# Editing a minibinder against a YhcH/YjgK/YiaL family protein

The target is a YhcH/YjgK/YiaL family protein from Bacillales.

Target sequence: MIISDVKHFEQERHLWPAAVARGIDYILNRNLGDAELGRYDLEGDNGHLMYANVQESVTRPREEQIPESHRVYTDIQFLVSGEERLCFYRLNDQSIIVDNKFESHDIAFYESDPDQLETDILLKPGMFAVCFPSDIHRPNCLITESTTNKKIVIKIHKDLLHL

Starting binder: MISLDSPEFQRLVRENPELFTKGGRPLTEAELRRFVESFNGIQRNEGLAPPSDDDELAARVEEILREQ

In silico complex, binder last:
Amino acid sequence: MIISDVKHFEQERHLWPAAVARGIDYILNRNLGDAELGRYDLEGDNGHLMYANVQESVTRPREEQIPESHRVYTDIQFLVSGEERLCFYRLNDQSIIVDNKFESHDIAFYESDPDQLETDILLKPGMFAVCFPSDIHRPNCLITESTTNKKIVIKIHKDLLHL
Amino acid sequence: MISLDSPEFQRLVRENPELFTKGGRPLTEAELRRFVESFNGIQRNEGLAPPSDDDELAARVEEILREQ
């Protein structure tokens, strides 16, 4: 898990994997914050190495969000507008997959265990989180009330991260 | 994205009861909630790509929603 923001990006970018830094550069240099909703191919044939999803969603209570992870792609979750609670925990021996769609959709869903301690990240506009395959996360949780959020999700292929 | 408590989804379930069954019985509220959460998670992950053939319910729901 990496948590940062665009205000400090240029000072900190040398601490990140190069592919993560390029993902943020694409958001800023292509002005994806103002782009229409949809997919944008960034690197590789049809964006298979890196692509962006510009999306809008309404945040929901944490209890309505199911923990998920990805196997092939790492997420950059960049908040354009609104506010979001991103809950996560690190993959461990107690993680139970209840719906395995890794082969078809690069996603698996996990049991919601009330005894599993999670870390909450409070995202504001211009902040981002990097979710690795080992970060089991609940996106789209409300902070105090439901908001309509604009978000950019960069998908970075494991080959660009040597995973 | 869909919502368990939206009028559109509730109508979809009422109008398509045969799609929302398991072992010949109607899905429970908990099963419907899990379906909604999974459906939305896949859409966020793939940018609205339709589900695969092994997700027939999700594919049928996506098709119906596009027609509305």
């Amino acid at each position: 898990m990496i948590i940062s923001d665009v205000k400090h990006f240029e000072q900190e970018r040398h601490l990140w994997p190069a592919a993560v830094a390029r993902g943020i550069d694409y958001i800023l240099n292509r002005n994806l914050g103002d782009a229409e909703l949809g997919r944008y191919d960034l690197e590789g044939d049809n964006g298979h190495l890196m692509y962006a999803n510009v999306q809008e969603s309404v945040t929901r209570p944490r209890e309505e969000q199911i923990p998920e992870s990805h196997r092939v792609y790492t997420d950059i979750q960049f908040l354009v507008s609104g506010e979001e609670r991103l809950c996560f925990y690190r993959l461990n021996d107690q993680s139970i997959i209840v719906d395995n769609k890794f082969e078809s959709h690069d996603i698996a869903f996990y049991e919601s265990d009330p005894d599993q301690l999670e870390t909450d990240i409070l995202l504001k506009p211009g902040m981002f989180a990097v979710c690795f395959p080992s970060d089991i996360h609940r996106p789209n949780c409300l902070i105090t009330e439901s908001t309509t959020n604009k978000k950019i999700v960069i998908k970075i292929h494991k080959d660009l991260l040597h995973l | 994205m869909i919502s368990l408590d939206s009028p559109e989804f509730q109508r979809l379930v009422r109008e398509n009861p045969e799609l929302f069954t398991k072992g010949g019985r109607p899905l429970t509220e908990a099963e419907l909630r899990r379906f909604v959460e999974s459906f939305n998670g896949i859409q966020r992950n793939e940018g609205l790509a339709p589900p695969s053939d092994d997700d027939e319910l999700a594919a049928r729901v996506e098709e119906i929603l596009r027609e509305q």

All structures and binding changes here come from a computational model's assessment of each variant's interface, and none is measured.

## The binder's second and third helices

Q: What does E37->M/I42->L/N45->Y do to the starting binder?

A: Predicted binding is weaker. All three edits lie in the second helix, which becomes more hydrophobic overall. Neither design is placed reliably on the target, so contacts cannot explain the loss.

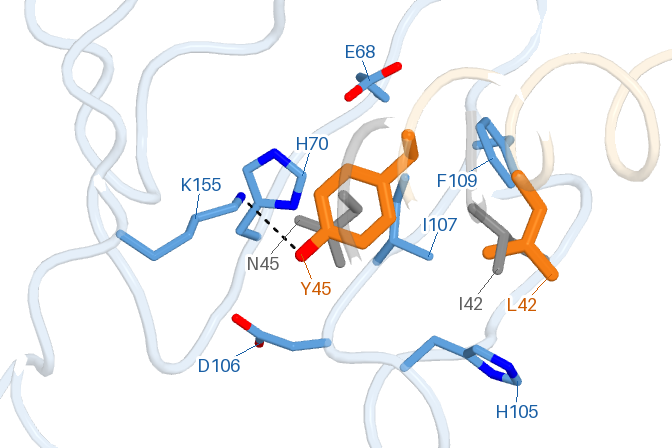
N45->Y/I42->L near target H70, D106 and I107, with old side chains gray, new ones orange and target residues blue. The close-ups each come from a single predicted structure, whose polar contacts are dashed; only those that persist from model to model count as bonds in the text.

Q: How does G41->L/N45->K/E46->A fare in the same helix?

A: It is predicted to bind worse. The edits add bulk at 41 and make the helix more positive, but the binding arrangement remains uncertain. The start is still the best design so far.

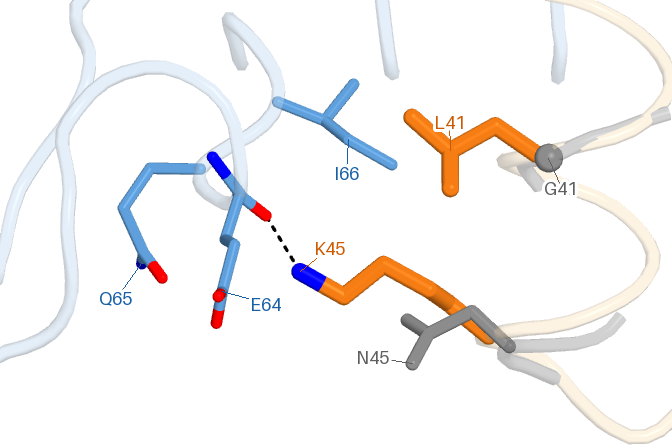
N45->K/G41->L near target E64, Q65 and I66, with the old binder laid onto the new pose.

Q: What follows from R34->V/E67->Y?

A: Predicted binding is far stronger, and both edits are carried forward. The binder now has a defined site. Its Y67, in the third helix, rests against target K101, S104 and H105, while its V34 only grazes target V98. The aromatic ring may supply useful packing surface, though neither edit is tested alone.

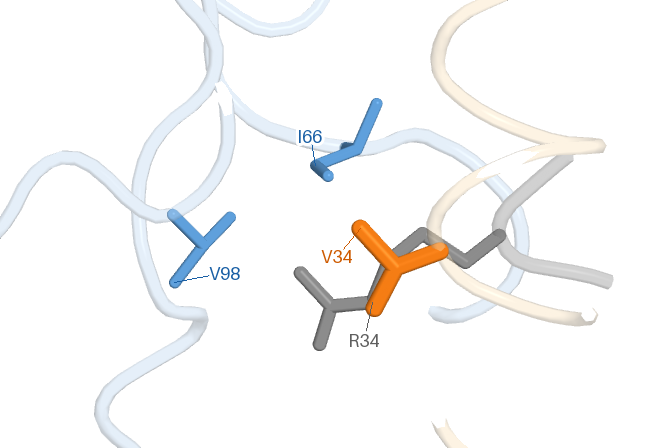
R34->V beside target I66 and V98.

Q: On this background, what does E37->M/N45->Y do?

A: It is predicted to impair binding greatly and is not kept. Binder M37 retains the glutamate's contact with target I66 and adds E64. Binder Y45 gives up the asparagine's hydrogen bonds to target K155 and the H105 backbone, instead bonding to D106 and lying against H70, I107 and K155. Binder E63 also loses its hydrogen bond to target H105, so a looser hold on that histidine may contribute.

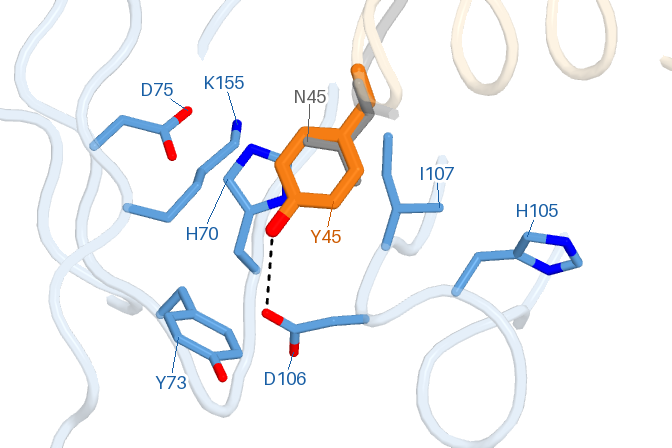
N45->Y among target H70, H105, D106 and K155.

Q: How does E37->M/N45->Y/Y67->E compare with the best design so far?

A: Predicted affinity is far lower. Only Y67->E separates this variant from the previous one, and now the binder has no reliable placement. In this background, the ring's contact with target K101, S104 and H105 seems to help seat it.

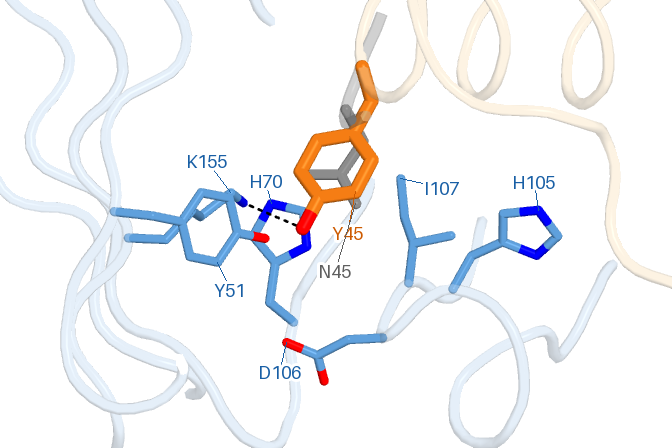
N45->Y with target Y51, H70 and D106.

Q: What is the effect of E37->L/E46->Y/Y67->W?

A: Predicted binding is about the same, and the edits are not kept. The binder docks differently: its residue 37 leaves target I66 for I2, E12, L15 and W16, its Y46 bonds to the backbone of target D120, and its W67 brushes target L117 and T119. The tie therefore says little about these side chains at the earlier site.

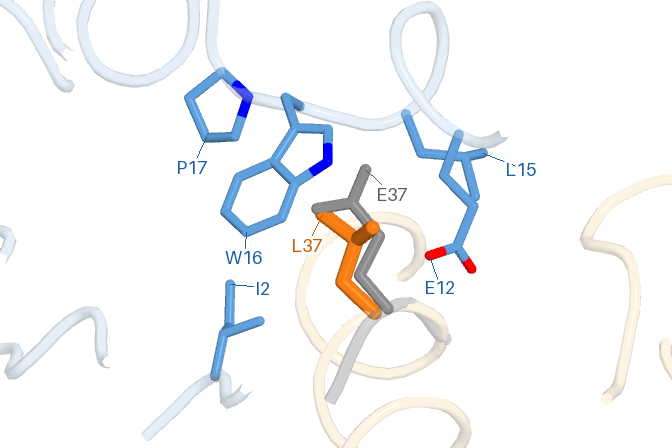
E37->L near target I2, L15 and W16, with the old binder laid onto the new pose.

## Around target D99, H105 and F109

Q: What happens with S38->L/G47->I/Y67->F?

A: The variant is predicted to bind far worse, with no dependable placement. Binder S38 hydrogen-bonds to target D99, which a leucine side chain cannot do. Isoleucine may also restrict the binder's loop at 47, while phenylalanine keeps the ring at 67 but drops its hydroxyl. Any of these could matter.

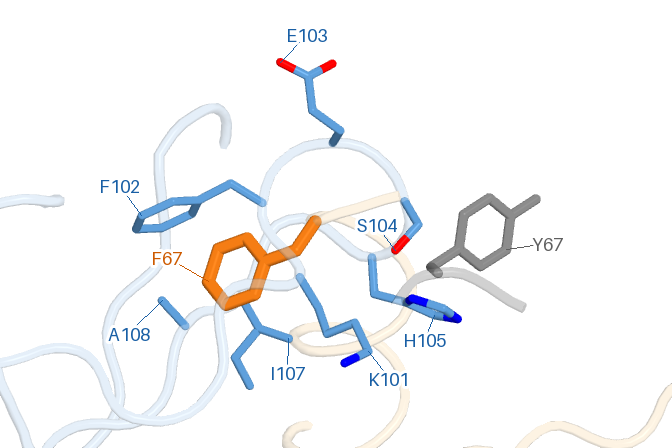
Y67->F near target K101, S104 and H105, with the variant laid onto the earlier pose.

Q: How does S38->G/N45->L/E46->L fare?

A: Predicted binding is much weaker, and the docking becomes uncertain. The edits remove the polar groups through which binder S38 bonds to target D99, and binder N45 to target H105 and K155. Glycine may also loosen the helix.

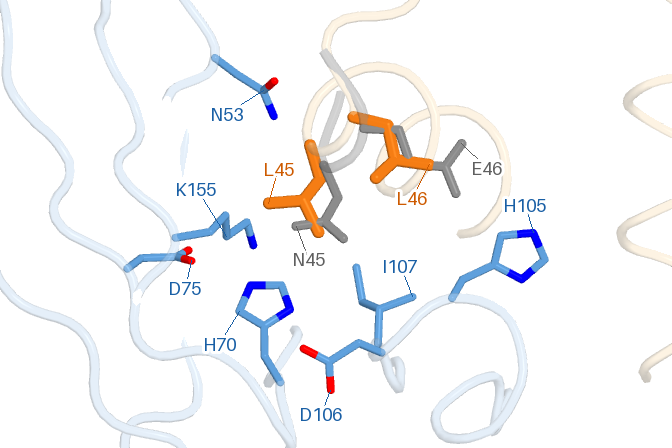
N45->L/E46->L near target N53, H105 and K155, with the variant laid onto the earlier pose.

Q: What does S38->H/I42->R do?

A: It is predicted to impair binding severely, leaving no clear docking arrangement. Binder I42 sits against target K101, H105, I107 and F109. A long, positive arginine probably suits this partly hydrophobic, lysine-edged patch poorly, and histidine at 38 may crowd target F109.

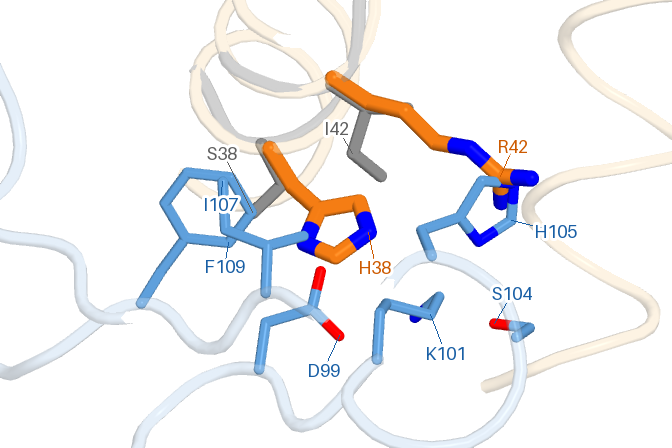
I42->R/S38->H near target D99, I107 and F109, with the variant laid onto the earlier pose.

## The binder's N-terminus and helix faces

Q: What comes of M1->Q/E37->M/N45->Y?

A: It is predicted to bind better and becomes the best design so far. Where binder M1 only skims target R60, Q1 hydrogen-bonds to target E64. Binder M37 lies against target Q65 and I66, and the backbone of binder R44 gains a bond to target Q55. Binder Y45 nestles among target H70, D106, I107 and K155, bonding to D106 and, through its own backbone, to K155.

Without M1->Q, the other two edits are predicted to bind far worse, so the glutamine makes the difference in this combination. Its polar contact may help settle the binder in a position that suits them.

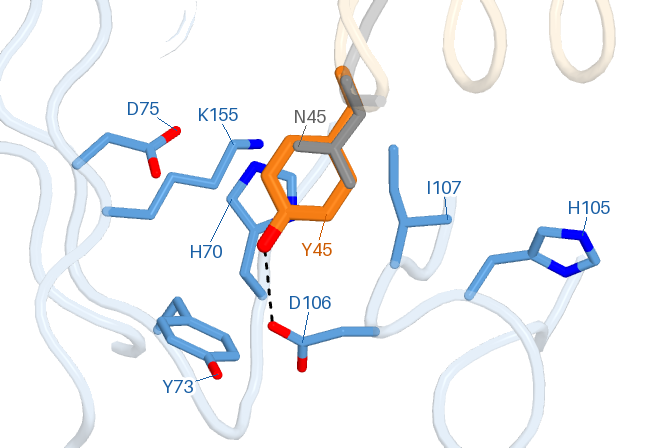
N45->Y among target H70, D106, I107 and K155.

Q: Starting from there, how does I42->V/Y45->F/Y67->K fare?

A: Predicted affinity is far lower. The binder shifts: its residue 42 leaves target H105, I107 and F109 for R60, its F45 moves to target K101, H105 and F109, and its K67 finds no lasting partner. Losing the hydroxyl at 45, a group able to bond to target D106, is one possible cause.

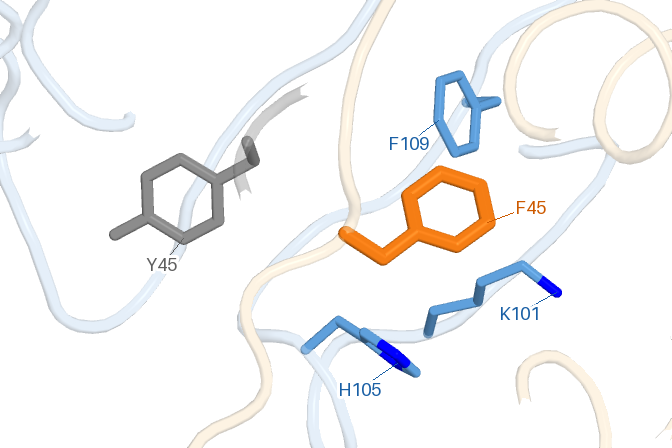
Y45->F near target K101, H105 and F109, with the old binder laid onto the new pose.

## Around target K101, S104 and H105

Q: What is the effect of V34->N/E63->S/I64->K?

A: The variant is predicted to bind much worse and cannot be placed with confidence. Serine is probably too short to keep binder E63's hydrogen bond to target H105, and lysine at 64 would bring positive charge near target K101.

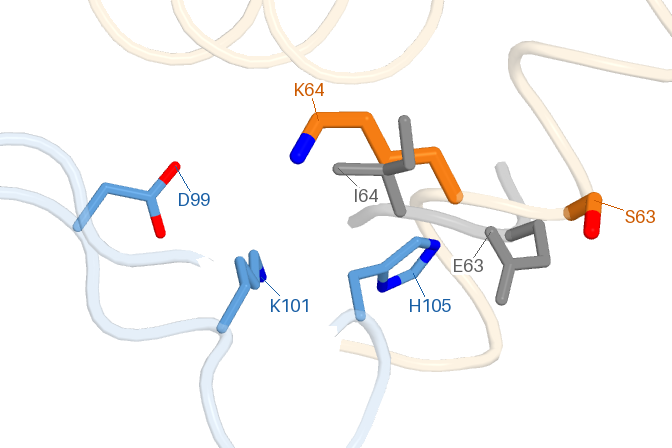
I64->K/E63->S with target D99, K101 and H105.

Q: What does E63->D/Q68->H do?

A: Predicted binding is far weaker. Binder D63 keeps the negative charge but is one carbon shorter, and the bond to target H105 disappears. Binder residue 68 only grazes target K101 before and after, which suggests, without isolating it, that reach at 63 matters here.

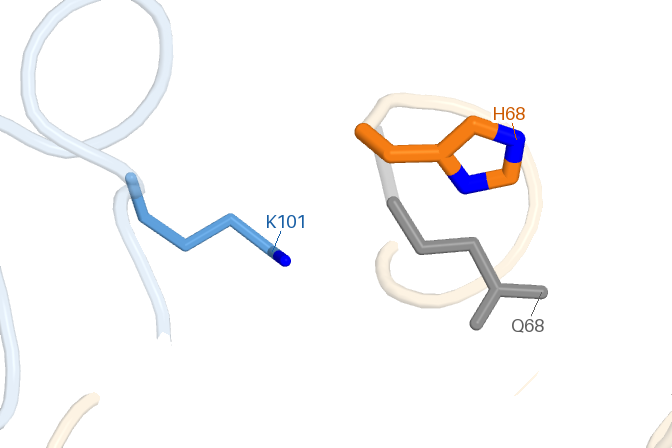
Q68->H beside target K101.

Q: How does V34->R/G41->A/Y67->E fare?

A: It is predicted to improve binding, and all three edits are carried forward. Binder R34 leans on target I66, and binder A41 sits against target F109, which glycine hardly reaches. Binder E67 trades the ring's packing for hydrogen bonds to target S104 and H105.

Elsewhere, binder Q1, R44 and E46 gain bonds to the target's V58 backbone, Q65 and H105, respectively. Binder S38 and E63 lose their bonds, and binder Y45 loses contact with target I107.

Positions 34 and 67 are back to their starting residues. Since Y67->E unseats an earlier variant, its effect seems to depend on the rest of the binder, which now includes Q1 and the helix-favoring A41.

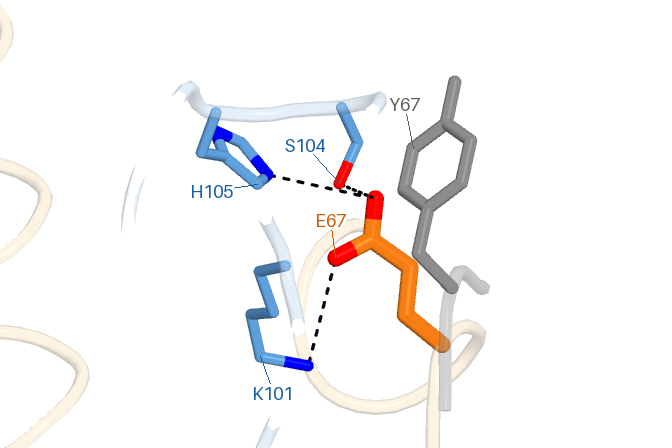
Y67->E with target K101, S104 and H105.

## Binder position 45 and its neighbors

Q: What follows from A41->E/Y45->R?

A: Predicted affinity is much lower, and no reliable placement remains. Glutamate would put a charge against target F109, and arginine may not reproduce the tyrosine's fit beside target H70 and the positive K155.

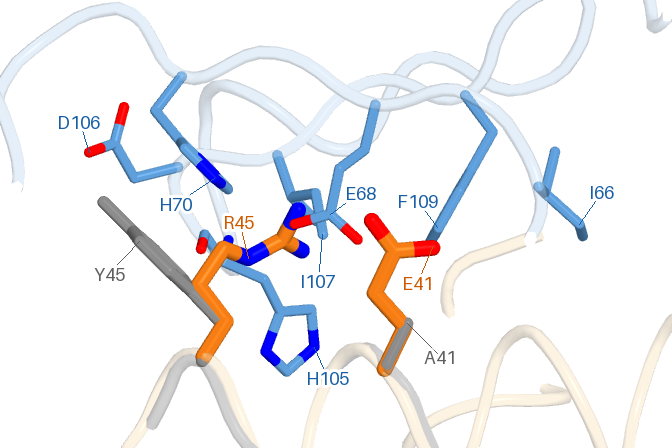
Y45->R/A41->E near target H70, D106 and F109, with the variant laid onto the earlier pose.

Q: What happens with S38->F/Y45->K/Q68->E?

A: It is predicted to bind far worse. Binder F38 stays against target F109, and binder E68 gains a salt bridge to target K101. However, binder K45 loses the tyrosine's contacts and merely brushes target N53 and H105, while binder I42, R44 and E46 also lose interactions. The salt bridge apparently cannot offset a disturbed second helix.

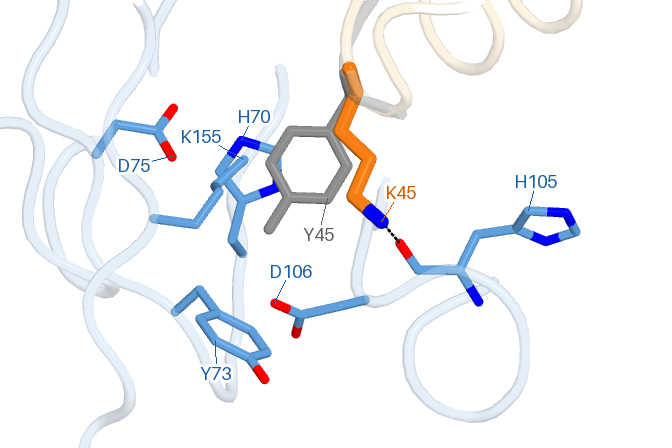
Y45->K with target H70, D106 and K155.

Q: What does R44->H/Y45->Q do?

A: Predicted binding is weaker. Binder H44 loses the arginine's contacts with target Q65 and N140. Binder Q45 bonds to target K155 and the backbone of H105 and D106, but lacks the ring's contact with H70. Those polar bonds may explain why the loss is milder than with other variants replacing Y45.

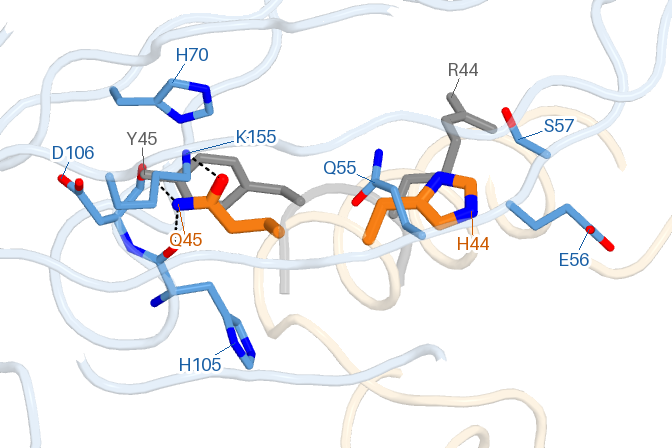
Y45->Q/R44->H near target Q55, H105, D106 and K155.

Q: How does Y45->L/E46->M/E63->H fare?

A: It is predicted to impair binding greatly. The binder docks differently, with its L45 and M46 gathering around target F109 and its H63 bonding to target D99. Neither nonpolar side chain can replace the bonds to target D106 and H105, which may help fix the helix's position.

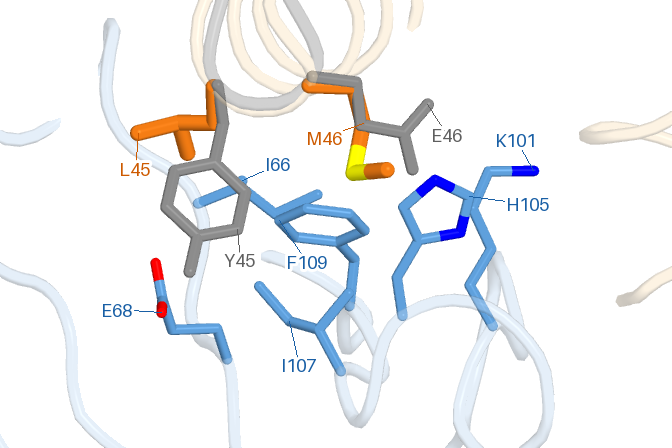
Y45->L/E46->M near target K101, H105 and F109, with the old binder laid onto the new pose.

Q: What is the effect of L27->M/E46->L/A58->R?

A: Predicted binding is far weaker. Binder L46 loses the glutamate's bond to target H105, and binder Q1 and R44 lose bonds to target V58 and Q55. Binder positions 27 and 58 make no lasting target contact before or after, so E46->L is the likeliest cause, though the others could alter the fold.

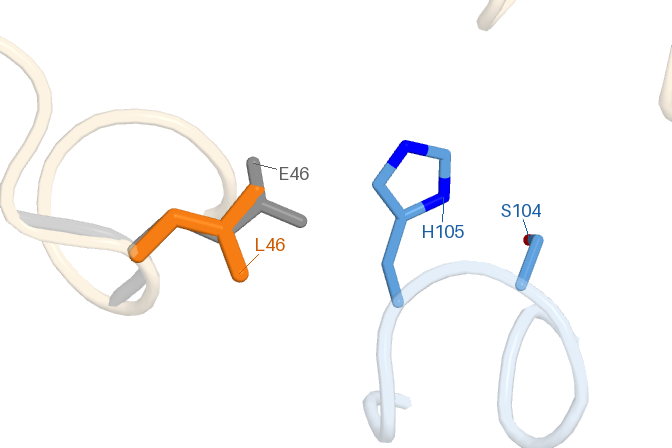
E46->L beside target S104 and H105.

## What this target wants from a binder

The best design overall comes from the V34->R/G41->A/Y67->E variant. It differs from the start by M1->Q/E37->M/G41->A/N45->Y and is predicted to bind far better, through a confidently modelled interface.

Final binder: QISLDSPEFQRLVRENPELFTKGGRPLTEAELRRFVMSFNAIQRYEGLAPPSDDDELAARVEEILREQ

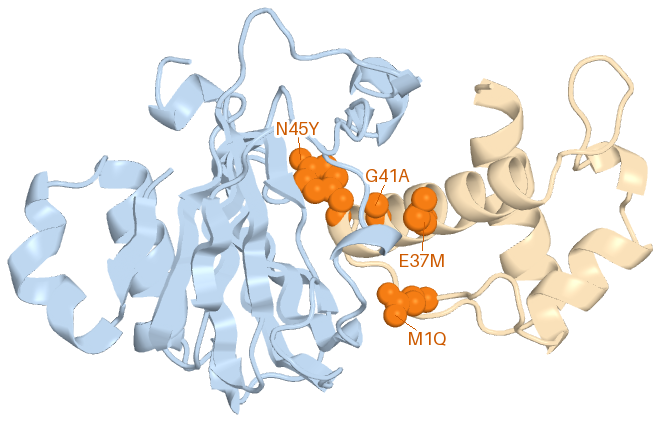
The final complex, with the target pale blue, the binder pale orange and side chains that differ from the start as orange spheres.

The predictions favor an interface carried by the binder's second helix. Small residues at 38 and 41 and isoleucine at 42 cover target F109, while methionine at 37 and arginine at 34 meet target I66. Tyrosine at 45 combines packing against target H70 and K155 with a bond to D106. Flanking it, arginine at 44 bonds to target Q65, and glutamate at 46 to target H105.

At the binder's ends, the predictions favor hydrogen-bonding side chains: glutamine at 1 and, with the rest of this interface in place, glutamate at 67. Each improved design has a glutamate bonded to target H105.

They disfavor variants with bulk at 38, charge at 41 or 42, leucine or a positive residue at 45, or leucine or methionine at 46. These warnings are inferences from combined edits, and the same edit can fare differently as the rest of the binder changes.